# Reading a Binder Against a Paenibacillus Oxidoreductase Domain, Swap by Swap

One arginine stood out on this target surface. It sat on a helix, long and positively charged, with a leucine beside it and a patch of proline, isoleucine and lysine close by. A binder resting here had to offer greasy surface to some neighbours and polar groups to others.

The target was an FAD-dependent oxidoreductase 2 FAD binding domain-containing protein from Paenibacillus, and the sequence below may be only one domain of it. The binder was a minibinder of 81 residues. Nothing was measured at the bench: the structures were computed, and each effect was called from a structure prediction model's own score for the interface.

Target sequence: MQQVDHVPNLIIGASMLGLGLASAKGAEAVVLESGNSVGSEFIRSFKMNRPWISAEKSSTSREIREELMLRNIMSEEGSLHLPGLMPVMIKHIKEHRLQVRMQSSIVDVSRQEGKFKVLYYDASGLRSITTDTLVDTSIPCSTKPECLRVKAKSLNVMIKGKTKDLDAAEIEGYETRRGRFDSEIFLRFPLDPHEDWISARNRLFQFWLNRPLSLQPYAFVTHAEEFDIEYEDSCQQIAPGWEWLPSAYYASPLEAFDQGFHYGKGGF

Starting binder, the first parent sequence: MSFMEEEKKKFFEAAKNSPMTDSQKEEWKQNGDIELFNFKILLEHIKENAKTEEEREKEVKELEELLKDYFEEMIEIVRNM

Folding the sequences together gives this model.
């Protein structure tokens, strides 16, 4: 049975930016997340992010950073244990009573009487919701996939030195990043922008099997579950009141959150 | 039954009774297992870095409350599906 409701602000994707926007809007926003987790554009992609220690523009962003540091998930330098972001952000959703609906996949967007009507599919079936303002923060721009413009794409890999001395060593010739802990080494494996998942995985495994001498002392731990995408633009207006703000345009999860919060307060 | 196993059991039971597909339910269980593994990593770092037994016990308790809050909210999301 189809249920019709309305919210002033509808946010697509429980991304870091999307949760920042939801935090700024409070009860006036609903978030539709297609999966079962939050912050996947960073966490599941092993995003090659840069530590971010700039002053947050909101106290909400500062609270999140302070919790990450308290839990030893983020260092003073801004290095991040990506998986630890999930429980901290879920706690934030609970404490701030954010309205997040998971397993909610976009089917269609249409204009209806000066509003947007969004048709989505969840675990209980087909649903619709209307909104005054539609903000897509999803990886592929789920409301209008034609907007996706990929500057670069990679399949990132977690690797580990076979000895602990290697965990701290520089790996010359490759783009790598360490997480919060020295044993968290992420390697960027670049892809063609149109390469699909099957091809990417196969090429990665063949690359690793035949890897150069500099990588021989390292073991393969796992690959990411999402592509790491570099976006052309931080914002694309699809129509008046309908915008795409790719969360992983920003270099770090907390920066993305703060930008979403600032956007929600009218700062763009 | 340990604290973490009890919370995992509640999380799995909520997903079992949901309208999700079998594949989606398996993904929710895997997500729970990933978070338990993540908390074990954080627990090991507390053991390595805590300066006193009192500090260690406090930090462990606070981390367990974070895990409990995580599962409680995820269960609520599932129950509202």
């Amino acid at each position: 049975m189809q249920q019709v409701d309305h919210v002033p602000n509808l946010i697509i994707g429980a991304s870091m930016l999307g949760l920042g926007l939801a935090s700024a809007k409070g009860a006036e926003a609903v978030v539709l997340e297609s999966g079962n987790s939050v912050g996947s554009e960073f966490i599941r992609s092993f995003k090659m992010n840069r530590p971010w220690i700039s002053a947050e523009k909101s106290s909400t962003s500062r609270e999140i950073r302070e919790e990450l540091m308290l839990r030893n998930i983020m260092s003073e330098e801004g290095s991040l244990h990506l998986p630890g972001l999930m429980p901290v952000m879920i706690k934030h959703i609970k404490e701030h009573r954010l309205q997040v609906r998971m397993q909610s996949s976009i089917v269609d967007v249409s204009r209806q009487e000066g509003k947007f009507k969004v048709l989505y599919y969840d675990a209980s079936g087909l649903r619709s919701i209307t909104t005054d303002t539609l903000v897509d923060t999803s990886i592929p721009c789920s409301t209008k996939p034609e907007c996706l413009r990929v500057k670069a794409k990679s399949l990132n890999v977690m690797i580990k030195g076979k000895t602990k001395d290697l965990d701290a060593a520089e790996i010359e010739g490759y783009e790598t990043r360490r997480g919060r802990f020295d044993s968290e080494i992420f390697l960027r494996f670049p892809l063609d922008p149109h390469e699909d998942w099957i091809s990417a995985r196969n090429r990665l495994f063949q690359f690793w099997l035949n890897r150069p001498l500099s990588l021989q002392p390292y073991a393969f731990v796992t690959h990411a579950e999402e592509f790491d995408i570099e976006y052309e633009d931080s914002c694309q207006q699809i129509a008046p009141g309908w915008e795409w703000l790719p969360s992983a345009y920003y270099a770090s999860p907390l920066e993305a959150f703060d930008q979403g919060f600032h956007y929600g307060k009218g700062g763009f | 039954m340990s604290f973490m196993e009890e919370e995992k059991k509640k999380f799995f039971e909520a997903a079992k009774n949901s309208p999700m597909t079998d594949s989606q339910k398996e993904e929710w269980k895997q997500n729970g297992d990933i978070e338990l593994f993540n908390f074990k990593i954080l627990l090991e770092h507390i053991k390595e870095n805590a300066k006193t037994e009192e500090e260690r016990e406090k930090e462990v308790k606070e981390l367990e409350e974070l895990l409990k809050d995580y599962f409680e909210e995820m269960i609520e999301i599932v129950r509202n599906m």

The arginine was the target's R71. In the starting model, two binder helices did most of the work. Helix 2 ran past the target's N36, P83, H81 and F181, and helix 3 covered R71, P87, I90, K91, K94 and M102. The binder's final residue, M81, reached the loop around A123.

## L66I/M81S

Binder L66, on helix 3, lay against the target's R71, P87 and K91. M81, at the chain's end, touched M102, Q103 and A123, and its backbone hydrogen-bonded to S124. The first swap only moved a branch point in a greasy side chain, while the second replaced a long greasy one with a small polar one.

Introduce L66I/M81S, and what you got was a steep predicted decline in binding. The parent sequence stayed as it was. The model could not place either new residue reliably, so there were no new contacts to read. Serine offers much less greasy surface than methionine, which may have contributed, but the pair could not be separated.

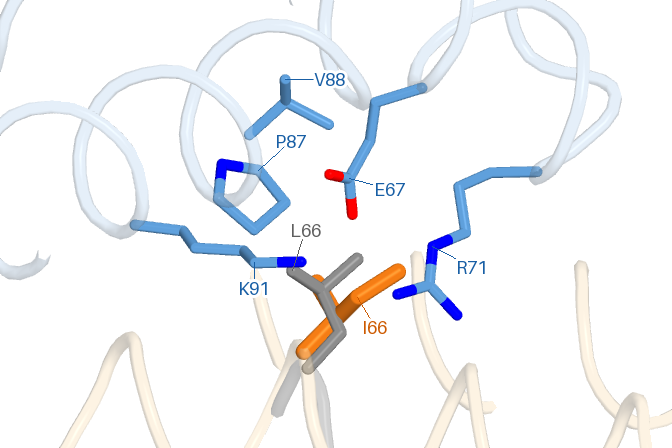
L66I modelled onto the parent's pose, with the old side chain in gray, the new one in orange and the target's R71, P87, V88 and K91 among the residues in blue. These views use one predicted model apiece and draw its polar contacts as dashes; the discussion ignores those that don't recur across predictions.

## N38D/Y70E

N38, on helix 2, hydrogen-bonded to the target's H81 and rested on P83. Y70, on helix 3, laid its ring against P87 and I90. Both swaps brought in a negative charge, one in place of a neutral amide and the other in place of an aromatic ring.

N38D/Y70E in the binder, when compared with the parent sequence, produced far looser predicted binding, and neither swap was kept. Neither residue had a dependable position in the new model. One plausible reason is that glutamate could not replace tyrosine's aromatic surface beside P87 and I90, though N38D may have shared the blame.

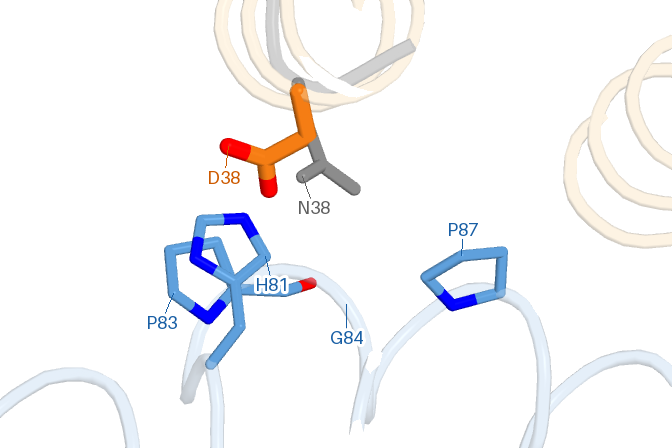
N38D modelled onto the parent's pose, near the target's H81, P83 and P87.

## N38Q

This mutant returned to N38 alone, with its hydrogen bond to H81 and its contact with P83. Glutamine carries the same amide group on a chain one carbon longer, so the swap tested size more than polarity.

When you put N38Q into the binder, predicted affinity for the target fell sharply, and the parent sequence was retained. Q38 still touched P83, but the bond to H81 was gone, and so was a contact between binder P19 and target A123. The extra length may have suited this spot poorly. This time no second swap clouded the reading.

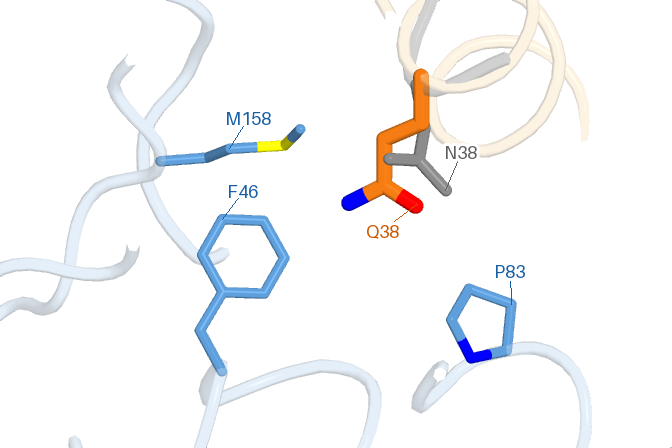
N38Q in its own modelled pose, with the parent binder laid over it, near the target's F46, P83 and M158.

## N38V/L66Y

The same N38 was changed again, this time to a greasy valine with no amide. With it, L66, the neighbour of R71, P87 and K91, became a tyrosine, which is larger and aromatic.

When N38V/L66Y was introduced, the modelled complex with the target was much weaker, and the parent sequence did not change. Neither side chain could be located with any assurance. Valine cannot hydrogen-bond through its side chain as asparagine can, which may have mattered, but the bulkier tyrosine was an equally open suspect.

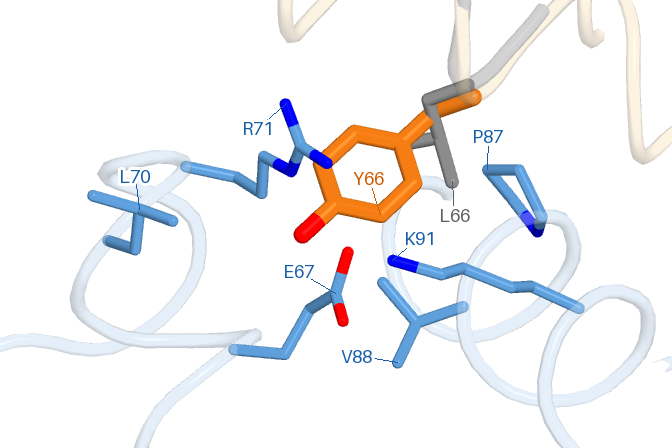
L66Y modelled onto the parent's pose, near the target's L70, R71, P87, V88 and K91.

## Y70R

Here Y70 was changed by itself. Its ring had covered the target's P87 and I90, and arginine put a long, positively charged chain in its place.

The Y70R mutant lost a great deal of predicted affinity, so tyrosine remained in the parent sequence. The model gave no trustworthy placement for R70. The likely reason is the loss of the aromatic ring from a greasy patch. That would also fit the earlier Y70E mutant, where the new charge had the opposite sign.

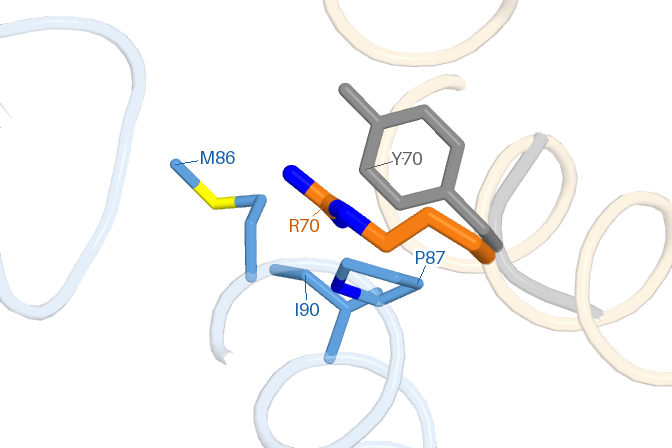
Y70R modelled onto the parent's pose, near the target's M86, P87 and I90.

## L66E/E72W

L66 was changed once more, now to a negatively charged glutamate. On the same helix, E72 became tryptophan. The old E72 had made only marginal contact with the target's K94.

The effect of L66E/E72W on binding, judged against the parent sequence, was a large predicted reduction, and both swaps were dropped. Once more, neither new side chain settled anywhere the model trusted. Glutamate might have been expected to suit nearby R71 and K91, yet it gave up leucine's greasy surface, which may have cost more. The tryptophan could also have been at fault.

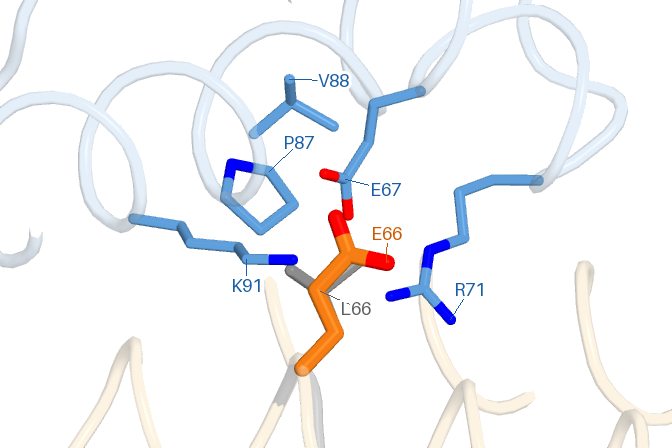
L66E modelled onto the parent's pose, near the target's R71, P87, V88 and K91.

## W28N

W28, on helix 2, spread its large aromatic side chain against the target's N36. Asparagine is small and polar, and could in principle have met N36 with a hydrogen bond instead.

Introduce W28N, and what you got was a marked predicted decline in binding. The parent sequence kept its tryptophan. N28 had no reliable position, so no replacement contact could be claimed. The simplest inference is that a small polar group could not make up for the lost aromatic surface.

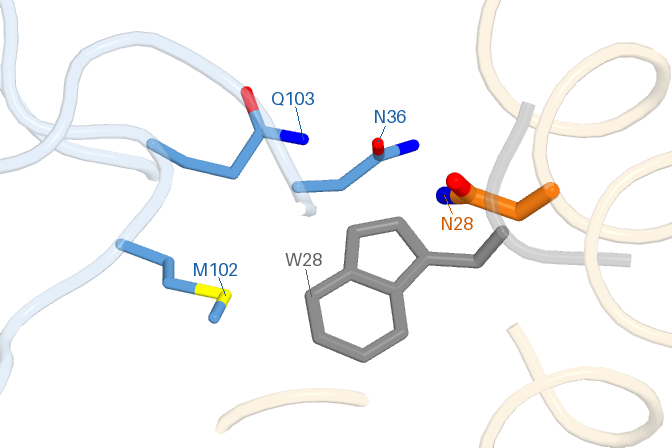
W28N modelled onto the parent's pose, near the target's N36, M102 and Q103.

## W28P

The next mutant put proline at the same position. Proline is greasy but much smaller than tryptophan, and it fits badly in the middle of a helix.

W28P in the binder, when compared with the parent sequence, produced far looser predicted binding, and W28 stayed. P28 could not be positioned with confidence either. Loss of the large aromatic side chain would account for both mutants here, and strain on the helix may have added to it in this one.

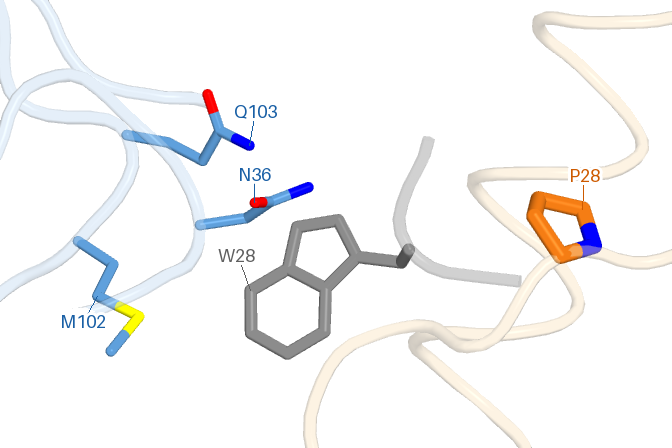
W28P modelled onto the parent's pose, near the target's N36, M102 and Q103.

## Q24M/G32V

Q24, on helix 2, touched the target's Q103. G32, further along that helix, had no lasting contact with the target. The swaps gave position 24 a greasy, flexible side chain and position 32 a branched one.

When you put Q24M/G32V into the binder, predicted affinity for the target rose, and both swaps were carried into a new parent sequence. M24 now reached D122 and A123 as well as Q103, while V32 still touched nothing lasting. Elsewhere, E27 and W28 gained hydrogen bonds to Q103, and I34 met R44. L42 let go of I73, and M81 let go of Q103. Methionine's greasy surface probably helped at A123, but valine may have helped too, since it is usually easier to hold in a helix than glycine.

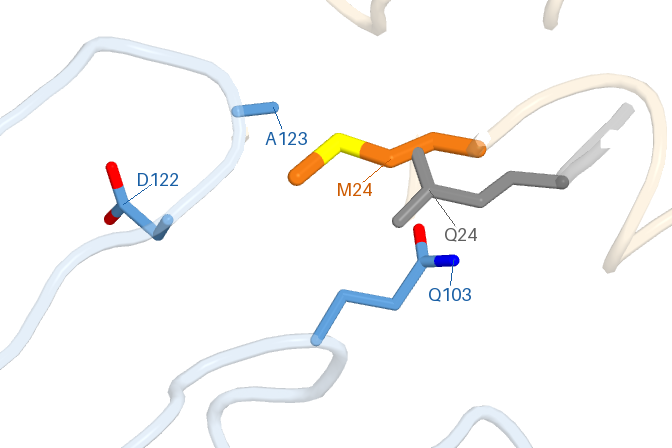
Q24M on binder helix 2, near the target's Q103, D122 and A123.

## E62R

In the new parent sequence, E62 on helix 3 met the target's R71 through a backbone hydrogen bond. The swap reversed the side chain's charge, placing a positive arginine near a positive arginine.

When E62R was introduced, the modelled complex with the target was tighter, and R62 joined the parent sequence. The backbone bond to R71 remained, and the new side chain also lay along L70. Its greater length is a reasonable explanation for that contact. Further off, M24 gained Y121, I41 gained V221, and L42 regained I73.

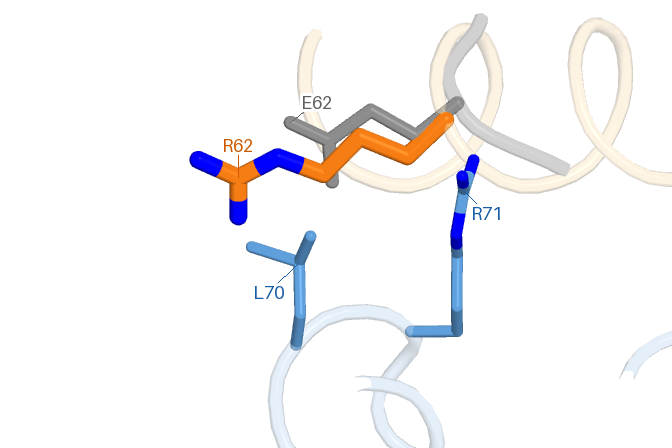
E62R on binder helix 3, near the target's L70 and R71.

## M1G/F37K

M1, at the start of the chain, had no lasting contact with the target. F37, on helix 2, rested its ring on the target's T222. Lysine exchanged that ring for a positive charge.

The M1G/F37K mutant kept its predicted affinity, roughly level with the parent sequence, which was left unchanged. G1 still touched nothing lasting. K37 hydrogen-bonded to T222 and formed a salt bridge with E225, and these polar contacts may have offset the lost aromatic one.

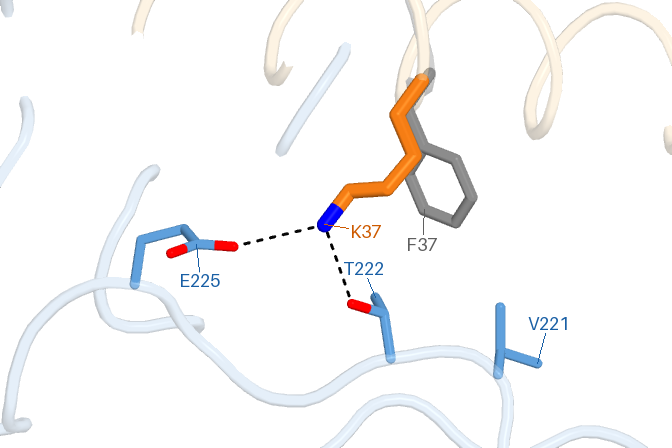
F37K on binder helix 2, near the target's V221, T222 and E225.

## E59K

E59, on helix 3, hydrogen-bonded to the target's N72. Lysine reversed the charge while keeping a long, flexible chain.

The effect of E59K on binding, judged against the parent sequence, was predicted to be neutral, and the swap was not adopted. K59 still rested on N72 but came near R180, a target residue of like charge. Elsewhere, I41 gained H81 and E65 formed a salt bridge with R71, while I46 lost N72 and L66 lost K91. These gains and losses may simply have balanced.

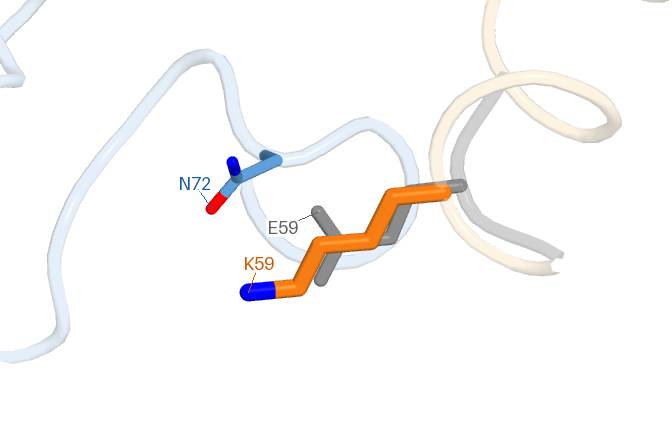
E59K on binder helix 3, near the target's N72.

## N31W/M81A

N31, on helix 2, used its side chain to hydrogen-bond to the backbone of the target's N36. It also touched N36 and hydrogen-bonded to R44. M81 now rested on A123 alone. The swaps put a bulky aromatic at position 31 and a very small side chain at 81.

Introduce N31W/M81A, and what you got was a severe predicted decline in binding, so the parent sequence held. W31 kept its contacts with N36 but lost R44, and A81 only grazed A123. P19 also lost A123, M24 lost Y121 and W28 lost M102, while Y70 gained M86. Alanine's small size may explain the weaker touch at A123, but the overall loss could not be assigned to either swap.

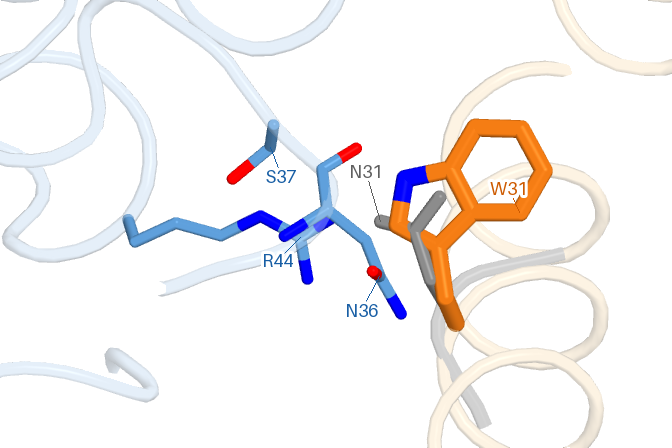
N31W on binder helix 2, near the target's N36, S37 and R44.

## E27N

E27, on helix 2, held the target's N36 through its backbone and also hydrogen-bonded to Q103. Asparagine is shorter and uncharged.

E27N in the binder, when compared with the parent sequence, produced equivalent predicted binding, and E27 was kept. The backbone bond to N36 survived, the bond to Q103 did not, and I41 picked up H81. The surviving backbone bond may be why the shorter side chain cost so little.

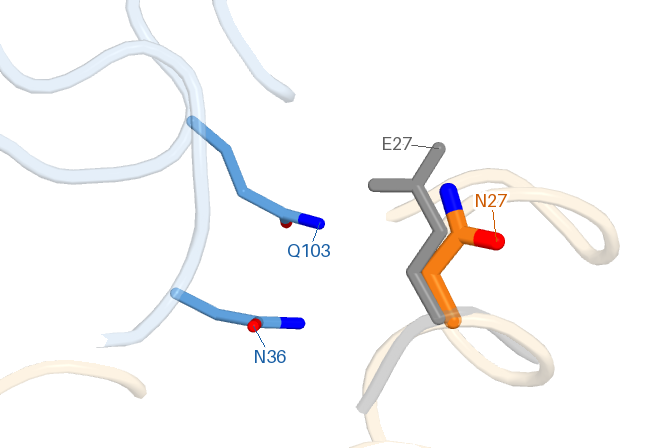
E27N on binder helix 2, near the target's N36 and Q103.

## I77V

I77, on helix 3, lay against the target's M102. Valine is also greasy and branched, but one carbon smaller.

When you put I77V into the binder, predicted affinity for the target held, and the parent sequence did not change. V77 still touched M102. H45 gained E184, L63 gained R71 and M81 gained Q103, while M20 lost A123, M24 lost Y121 and N31 lost its bond to N36's backbone. Keeping a greasy side chain against M102 was probably enough.

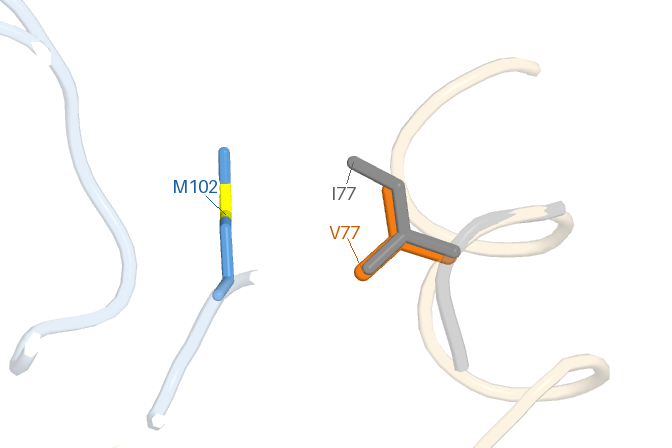
I77V on binder helix 3, near the target's M102.

## The final design

The best design carried Q24M, G32V and E62R. It was predicted to bind far better than the starting sequence, with a confidently modelled interface.

Final binder: MSFMEEEKKKFFEAAKNSPMTDSMKEEWKQNVDIELFNFKILLEHIKENAKTEEEREKEVKRLEELLKDYFEEMIEIVRNM

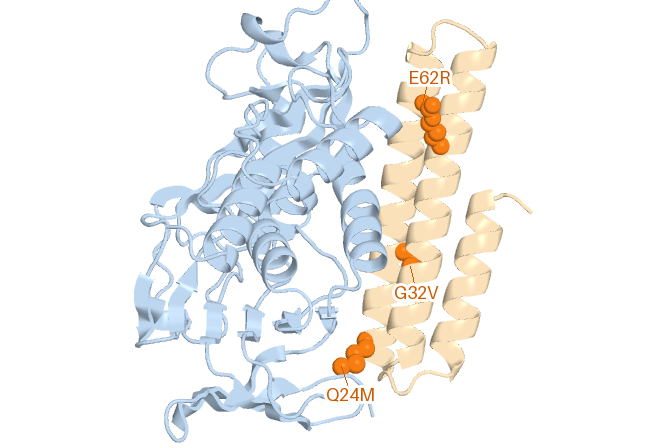
The whole final complex, with the target in pale blue, the binder in pale orange and the changed side chains as orange spheres.

## What this target wants from a binder

The predictions favored large aromatics at two positions. W28 lay against the target's N36, M102 and Q103, and neither asparagine nor proline could stand in for it. Y70 covered P87 and I90, where arginine alone failed badly and glutamate failed in company. Small or helix-breaking residues at 28, and charged ones at 70, are best avoided.

Position 38 favored asparagine. Even glutamine, with the same chemistry, was costly by itself, while aspartate and valine were tested only alongside other swaps. In the final model N38 touched P83 but no longer bonded to H81, so that bond cannot be the whole story.

Leucine at 66, beside R71, P87, V88 and K91, looked worth keeping, as did methionine at 81 against A123. The evidence is softer here, because every swap at either position came with a partner. The same caution applies to N31, which met N36 and R44.

Methionine at 24 suited the stretch from Q103 to A123, though it shared its gain with valine at 32. Arginine at 62 earned its place alone, reaching L70 while its backbone held R71.

Other positions were more forgiving. Predicted binding barely moved with asparagine at 27, lysine at 59 or valine at 77, nor with lysine at 37 when paired with a change at the chain's start. For a next design, the predictions favor guarding the aromatic and greasy contacts first, and exploring at these tolerant positions.